The surface this binder covers on RsbT co-antagonist protein RsbR, from Acidobacteriaceae, is formed mostly by helices, with loops at its edges. Alanine, valine, leucine and methionine side chains make much of it nonpolar, and charged and hydroxyl-bearing residues lie among them. The binder is a 77-residue miniprotein with two helices.

The target sequence, which may be one domain of the protein, is: MAKEAAPARVMESVATILEAEAESTIAEWLERVQVEPRIVGIPMEDAERSAHLPQLFRDLVSRLRYPLPLGTHALVSRAASEHGEIRQRQGYSAAMLVEESRMLQVSIFQTLQNNLNKVDFSLLLVGVMAIADEVDSQLAQAMTRFVAVSSHHPTDAEGLRIGPAAEGRA

The starting binder is: HLSREELIEQLEEAIEILDDMIDQFDEPIEALENSPDSDDEDVQRLIRAFRYGTESLKGVKAKIEELIEELEEEAEG

In silico complex, binder last:
């Protein structure tokens, strides 16, 4: 136990910061995307543009609180996959998906920088690696679903052939 | 609704962005490795964090390359 009234354990302070600052981080992210010319070309209410982030932040906070080995590729995120599908229908390009993810990491790291007095530097670096791992895993999952939805595979309700496509005959 | 060729073109553009991000990490890694303080423990931790960042981005790039290969195989039938 810290003798100085430790408001958070060192291992959890990054997760606690992100959980507490999620709304302000999302607001800062919205400001960043508003100056990106490619993204601005798709008009959207702020609430719709950021609708995926509360769940992705919860997934990120969970990753930081219950750490998995770095480089674990088996983390499945339904929210990330759904986001990829939604962005495709909204008219985003694949490059725009990468750009908004890059800006999300910048916003998260800005939040950590603004709260450096609450974290030990060595645990901050571990947190940075875990954040990058999770956000990039989420991007890869979003991109996979984005491409799947963008495919012109003929699909009938019967689902007669699978793999890349179902043949839709009687 | 994108043609297969348009989708591949978008994925290639996304890869260019990822390559730029990876290159931005490689410069500070090289500088730290070549510095007189390169054997300091905190410098080594920072090098590992930057290297992990580039490996994470390379993982996303590899996934996108896999998606491009799948799309090209569908075109070839």
């Amino acid at each position: 136990m810290a003798k100085e009234a430790a408001p958070a354990r060192v291992m959890e302070s990054v997760a606690t910061i992100l959980e507490a600052e999620a709304e302000s981080t999302i607001a800062e992210w919205l400001e960043r995307v508003q100056v990106e010319p490619r993204i601005v070309g798709i008009p959207m209410e702020d609430a719709e543009r950021s609708a995926h982030l509360p769940q992705l932040f919860r997934d990120l906070v969970s990753r930081l609180r219950y750490p998995l080995p770095l480089g674990t590729h088996a983390l499945v995120s339904r929210a990330a996959s759904e986001h990829g599908e939604i962005r495709q229908r909204q008219g985003y390009s694949a490059a725009m998906l990468v750009e908004e993810s890059r800006m999300l990491q910048v916003s998260i790291f800005q939040t950590l920088q603004n709260n450096l007095n609450k974290v030990d530097f060595s645990l901050l670096l571990v947190g940075v690696m875990a954040i990058a791992d999770e956000v990039d895993s989420q991007l890869a999952q979003a991109m996979t679903r984005f491409v799947a939805v963008s495919s012109h595979h003929p699909t009938d309700a019967e689902g007669l052939r699978i793999g890349p496509a179902a043949e839709g005959r009687a | 609704h994108l043609s297969r060729e348009e989708l591949i073109e978008q994925l290639e553009e996304a890869i260019e962005i990822l390559d730029d991000m990876i290159d931005q990490f490689d410069e500070p890694i090289e500088a730290l490795e070549n510095s007189p303080d390169s054997d300091d423990e905190d410098v080594q931790r920072l090098i590992r964090a930057f290297r992990y960042g580039t490996e994470s981005l390379k993982g996303v790039k590899a996934k996108i390359e896999e998606l491009i290969e799948e799309l090209e195989e569908e075109a070839e039938g």

At the outset, the binder's first helix runs past target residues S93, A94, A95, V98 and R102, and its second crosses M129, A132, D133, D136 and L139. Both reach the target's M143 and V147. Each candidate is made from the best design so far, the incumbent, and compared with it. All structures here are predicted, and every verdict on binding is computed from them rather than measured.

The first candidate, Y52F/E74S, is predicted to be tolerated, with little change in binding. The binder's Y52 lies against the target's L70, M129 and D133 and hydrogen-bonds to D133 and the backbone of G71. Phenylalanine keeps those ring contacts but loses the hydrogen bonds, while position 74 stays off the target. Elsewhere, binder L67 loses target T144 and binder L71 loses V147. The ring may matter more than its hydroxyl, although the paired substitution leaves this uncertain. The starting design remains the incumbent.

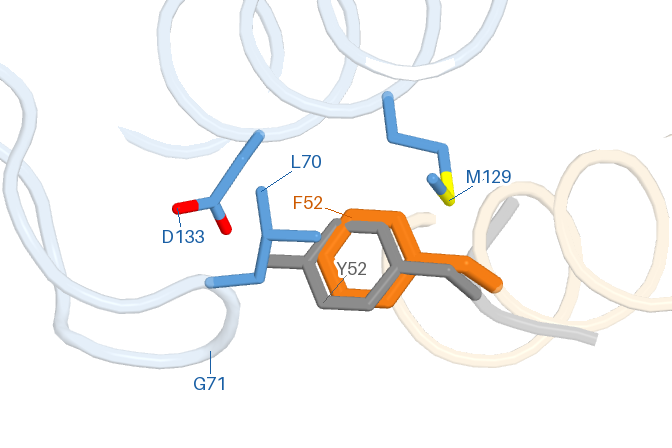
Y52F is shown near target L70, G71, M129 and D133, with the old side chain in gray, the new one in orange and target residues in blue. Dashes in these pictures mark polar contacts in a single prediction; the text goes by what most predictions agree on, which may be fewer bonds.

D40S is predicted to improve binding. Position 40 lies in a binder loop, and neither aspartate nor serine makes a lasting contact with the target. Removing a negative charge could alter the loop's shape or the binder's electrostatics, but the contacts offer no explanation. This candidate becomes the incumbent.

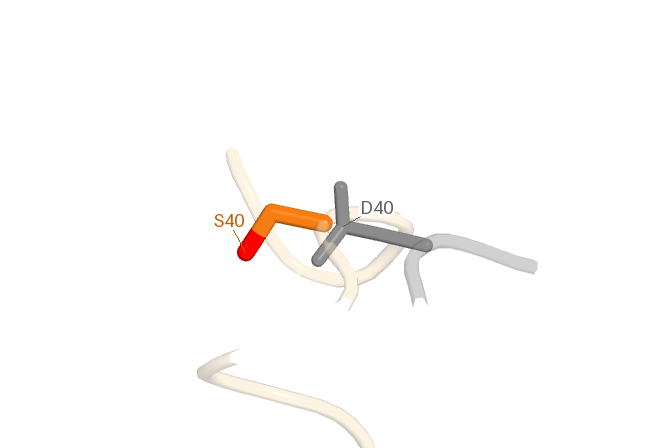
D40S is shown with no target residue close enough to draw.

With L57H, predicted binding is stronger. The leucine, on the second helix, only grazes the target's D136, whereas histidine forms a hydrogen bond to it. A polar ring is a more natural partner for a carboxylate than a hydrocarbon is, which probably outweighs the loss of a contact between binder K63 and target T144. H57 is carried forward.

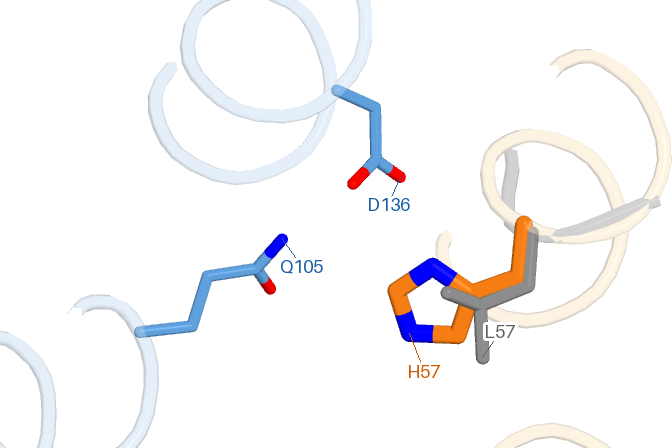
L57H is shown beside target Q105 and D136.

R45K/L67H, a pair on the second helix, is predicted to be advantageous. R45 touches and hydrogen-bonds to the target's S122, while lysine only brushes L125. At position 67, leucine rests on target M143 and V147; histidine gives up M143, keeps V147, and both contacts and hydrogen-bonds to T144. Matching the threonine hydroxyl with a polar ring is a plausible source of the gain, but neither substitution is tested alone. Both join the incumbent.

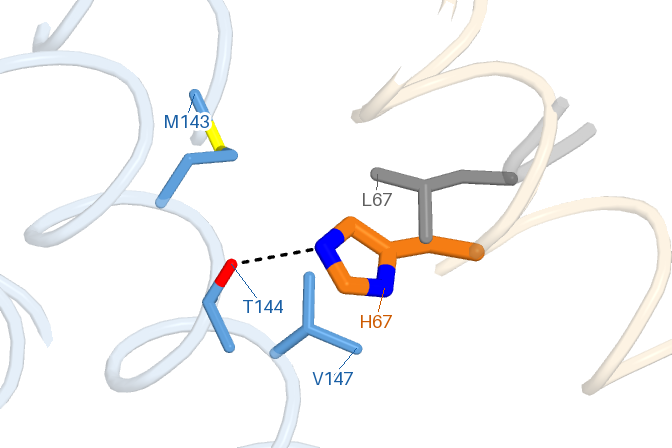
L67H is shown beside target M143, T144 and V147.

For L2K/L7F/E74K, predicted affinity is far lower. In the incumbent, L2 makes a backbone-to-backbone hydrogen bond with the target's S150, L7 on the first helix sits against S150 and S151, and E74 skims I162. The candidate cannot be placed reliably on the target, so its new contacts are unknown. Phenylalanine may fit poorly where leucine sat, but the lysines could also be responsible. All three are discarded.

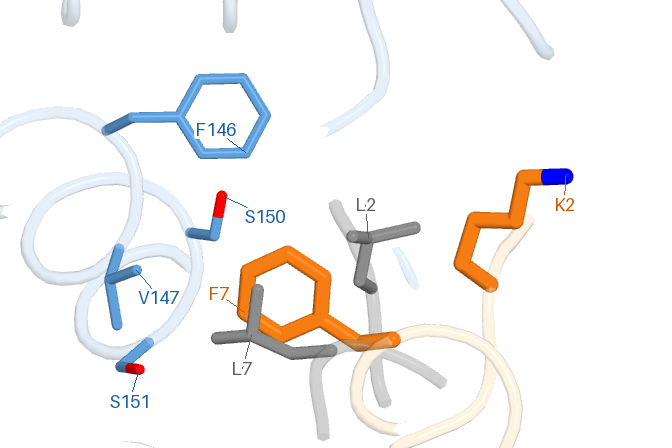
L7F and L2K are shown near target F146, V147, S150 and S151.

P28A is predicted to impair binding. Neither residue at this first-helix position engages the target, yet binder L46 loses its contact with target L125, and binder A49 its contact with M129. Proline restricts the backbone, so it may help set the geometry that presents the second helix. The incumbent keeps P28.

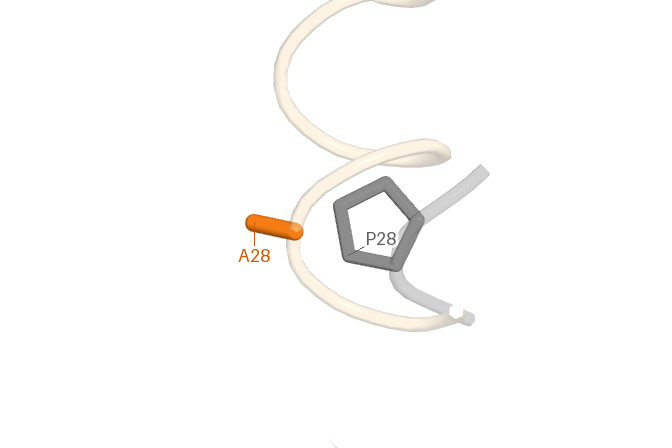
P28A is shown with no target residue within drawing range.

S3R/A14L is predicted to be severely damaging. S3, near the binder's N terminus, has no consistent partner, whereas A14 on the first helix lies directly against the target's A94. No dependable binding mode emerges for the candidate. Two facing alanines suggest a close approach with little room for leucine, though a contribution from the arginine cannot be excluded. Neither substitution is kept.

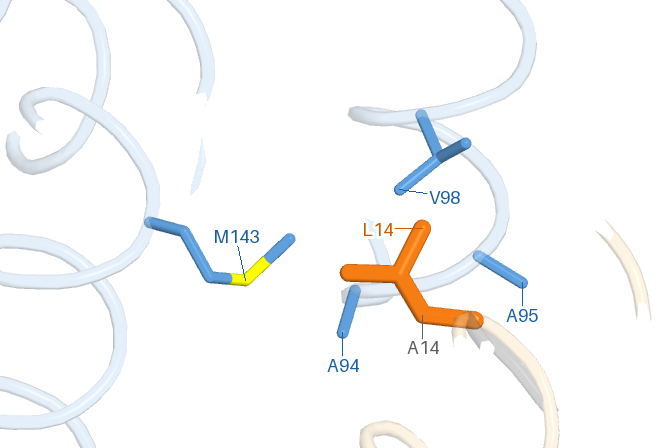
A14L is shown near target A94, A95, V98 and M143, with the variant superimposed on the earlier design's pose.

With H1S/R48K/G53I, predicted affinity is higher. The terminal histidine lightly touches the target's S150, and serine lightly touches both S150 and Q88. Position 48 stays in marginal contact with target M129. The clearest change is on the second helix, where G53 makes no contact and isoleucine reaches the target's A132. Added nonpolar surface, along with the replacement of a flexible glycine in a helix, could explain the gain, although the credit belongs to the set. All three are carried forward.

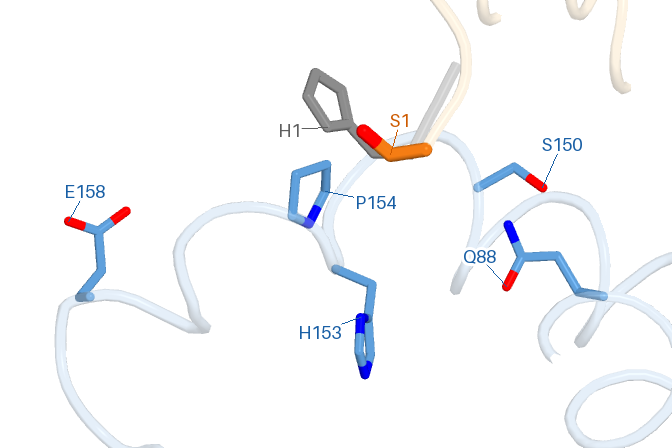
H1S is shown near target Q88, S150, H153, P154 and E158.

I17V leaves predicted binding essentially unchanged. On the first helix, isoleucine meets the target's A95 and V98, while the smaller valine meets V98 and E99. Both are branched and nonpolar, and either seems adequate to cover V98. The incumbent retains I17.

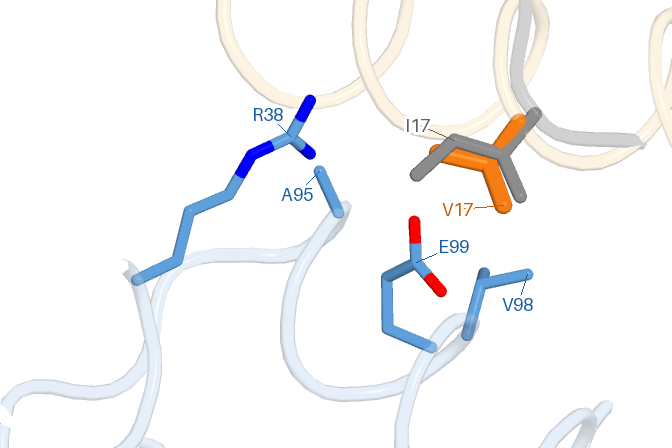
I17V is shown among target R38, A95, V98 and E99.

S38A is predicted to be neutral. This binder loop position stays clear of the target with or without its hydroxyl, and the substitution is not adopted.

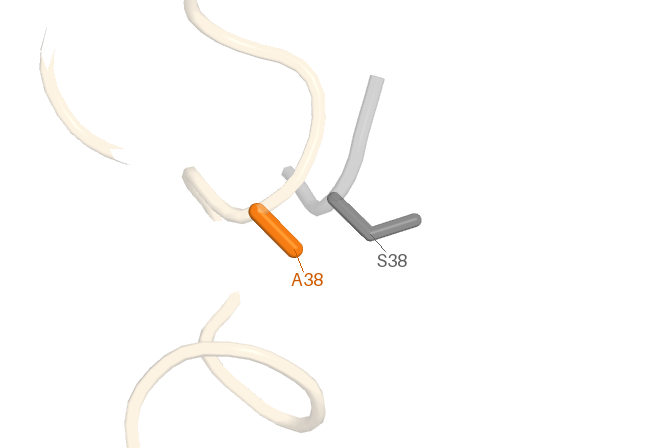
S38A is shown with no target residue near enough to include.

Under L7Q, predicted binding is much weaker. Leucine contacts the target's S150 and S151, but glutamine retains only S150, and binder L46 and A49 both lose target L125. This single substitution shows that position 7 is sensitive. Even beside serines, leucine's shape and nonpolar character may help seat the whole binder, a reading also compatible with the earlier candidate containing L7F. L7 stays.

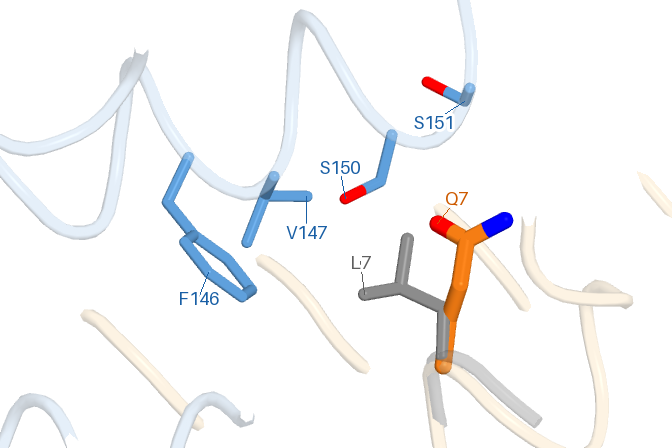
L7Q is shown near target F146, V147, S150 and S151.

I17V/Q24A is predicted to be tolerated, without a clear gain. Valine again exchanges the target's A95 for E99 while holding V98, and position 24 on the first helix has no regular partner as either residue. Since I17V alone is neutral, Q24A appears to add little. The incumbent stands.

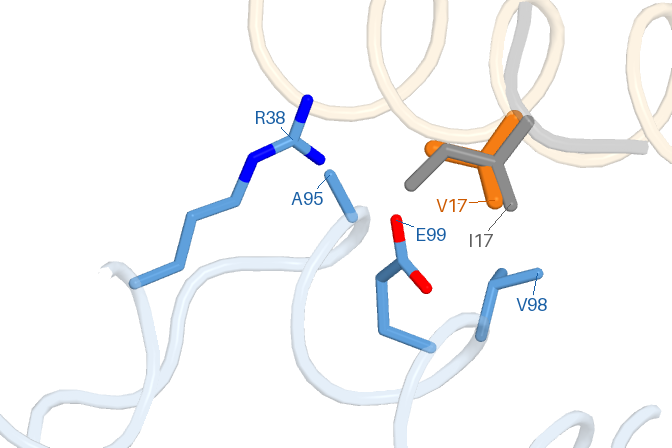
I17V is shown with target R38, A95, V98 and E99 around it.

For L2Y/H67W, predicted affinity is lower. L2 has only a glancing contact with the target's S150, whereas tyrosine hydrogen-bonds to the backbone of G91 and Y92 and leans on F146. Tryptophan keeps target T144 and V147 and adds M143, but lacks histidine's hydrogen bond to T144. Farther away, binder D42 gains target F121 and binder L46 loses L125. The lost hydrogen bond or a shift caused by either large ring may be to blame; new contacts evidently need not mean a better fit. The pair is dropped.

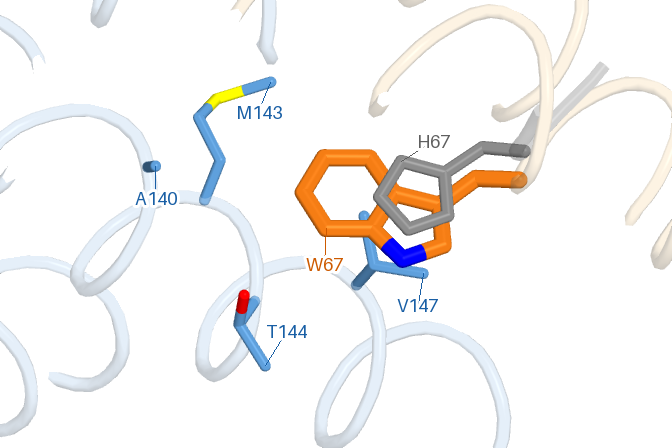
H67W is shown beside target A140, M143, T144 and V147.

G77S makes no appreciable difference to predicted binding. The binder's C-terminal residue remains away from the interface in both forms, and glycine is retained.

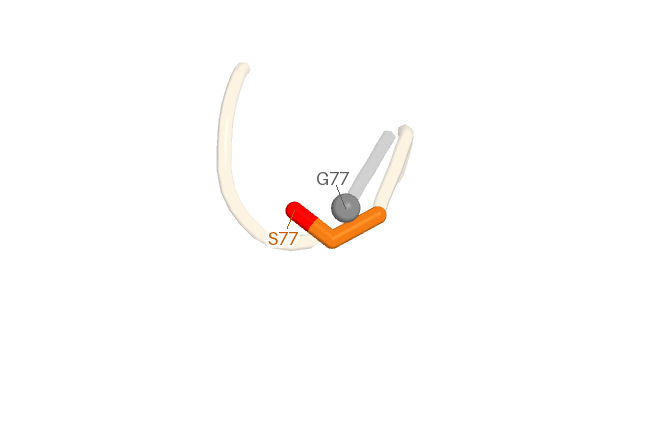
G77S is shown with no target residue close enough to appear.

With F25W, predicted affinity is about the same. Neither aromatic side chain on the first helix holds a contact with the target. Binder D42 and L46 newly touch target F121, perhaps through a small rearrangement, but this brings no evident benefit. The incumbent keeps F25.

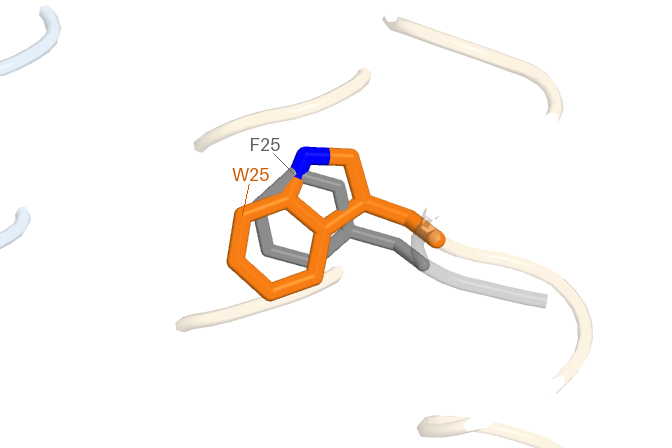
F25W is shown without target residues, none being close enough to draw.

S1A/L11K/M21P is predicted to impair binding severely. In the incumbent, S1 brushes the target's Q88 and S150, L11 lies against V147, and M21 rests along R102. The candidate has no trustworthy modelled position on the target. Lysine puts a charge at a nonpolar contact, and proline removes methionine's side chain while interrupting the first helix's backbone hydrogen bonding. Either could be disruptive, but the effects cannot be separated, and none of the three is kept.

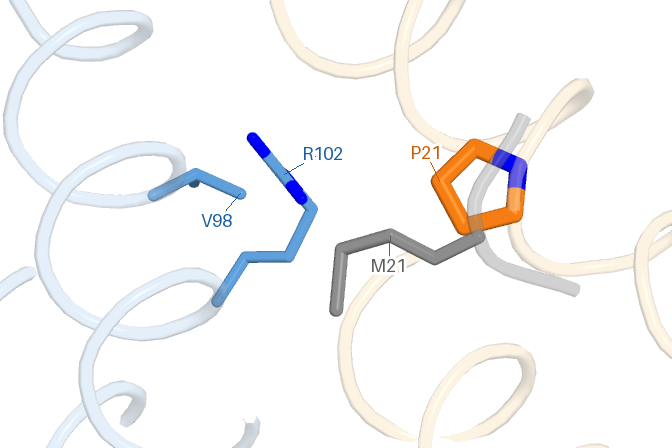
M21P is shown near target V98 and R102, with the variant superimposed on the earlier design's pose.

The best design overall carries H1S/D40S/R45K/R48K/G53I/L57H/L67H. Its predicted binding is far stronger than that of the start, and its interface is modelled with confidence.

Its sequence is: SLSREELIEQLEEAIEILDDMIDQFDEPIEALENSPDSDSEDVQKLIKAFRYITESHKGVKAKIEEHIEELEEEAEG

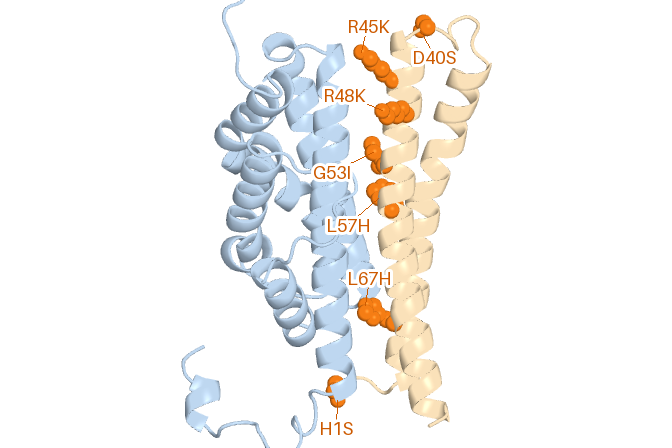
The whole final complex is shown with the target in pale blue, the binder in pale orange and side chains that differ from the start as orange spheres.

On the binder's first helix, the predictions favor a mainly nonpolar face: leucine at 7 against target S150 and S151, L11 against V147, a small residue at 14 opposite A94, isoleucine or valine at 17 with L18 over V98, and M21 along R102. Q10 adds a hydrogen bond to the backbone of target A94.

On the second helix, they favor nonpolar contacts interspersed with hydrogen bonds. Binder L46, A49, I53, V60 and I64 cover target L125, M129, A132, L139 and M143, with an aromatic ring at 52 beside L70 and D133. S56 and H57 serve the target's D136, and H67 serves T144. Of these, only H57 is supported by a substitution made alone.

The predictions argue against glutamine at 7 and against replacing P28 with alanine. Less certainly, because the substitutions come in groups, they disfavor extra bulk at 7, 14 or 67, tyrosine or lysine at 2, charge at 11 and proline at 21. Positions off the interface are often indifferent, but the predicted benefit of serine at 40 and the role of P28 suggest that they also deserve attention.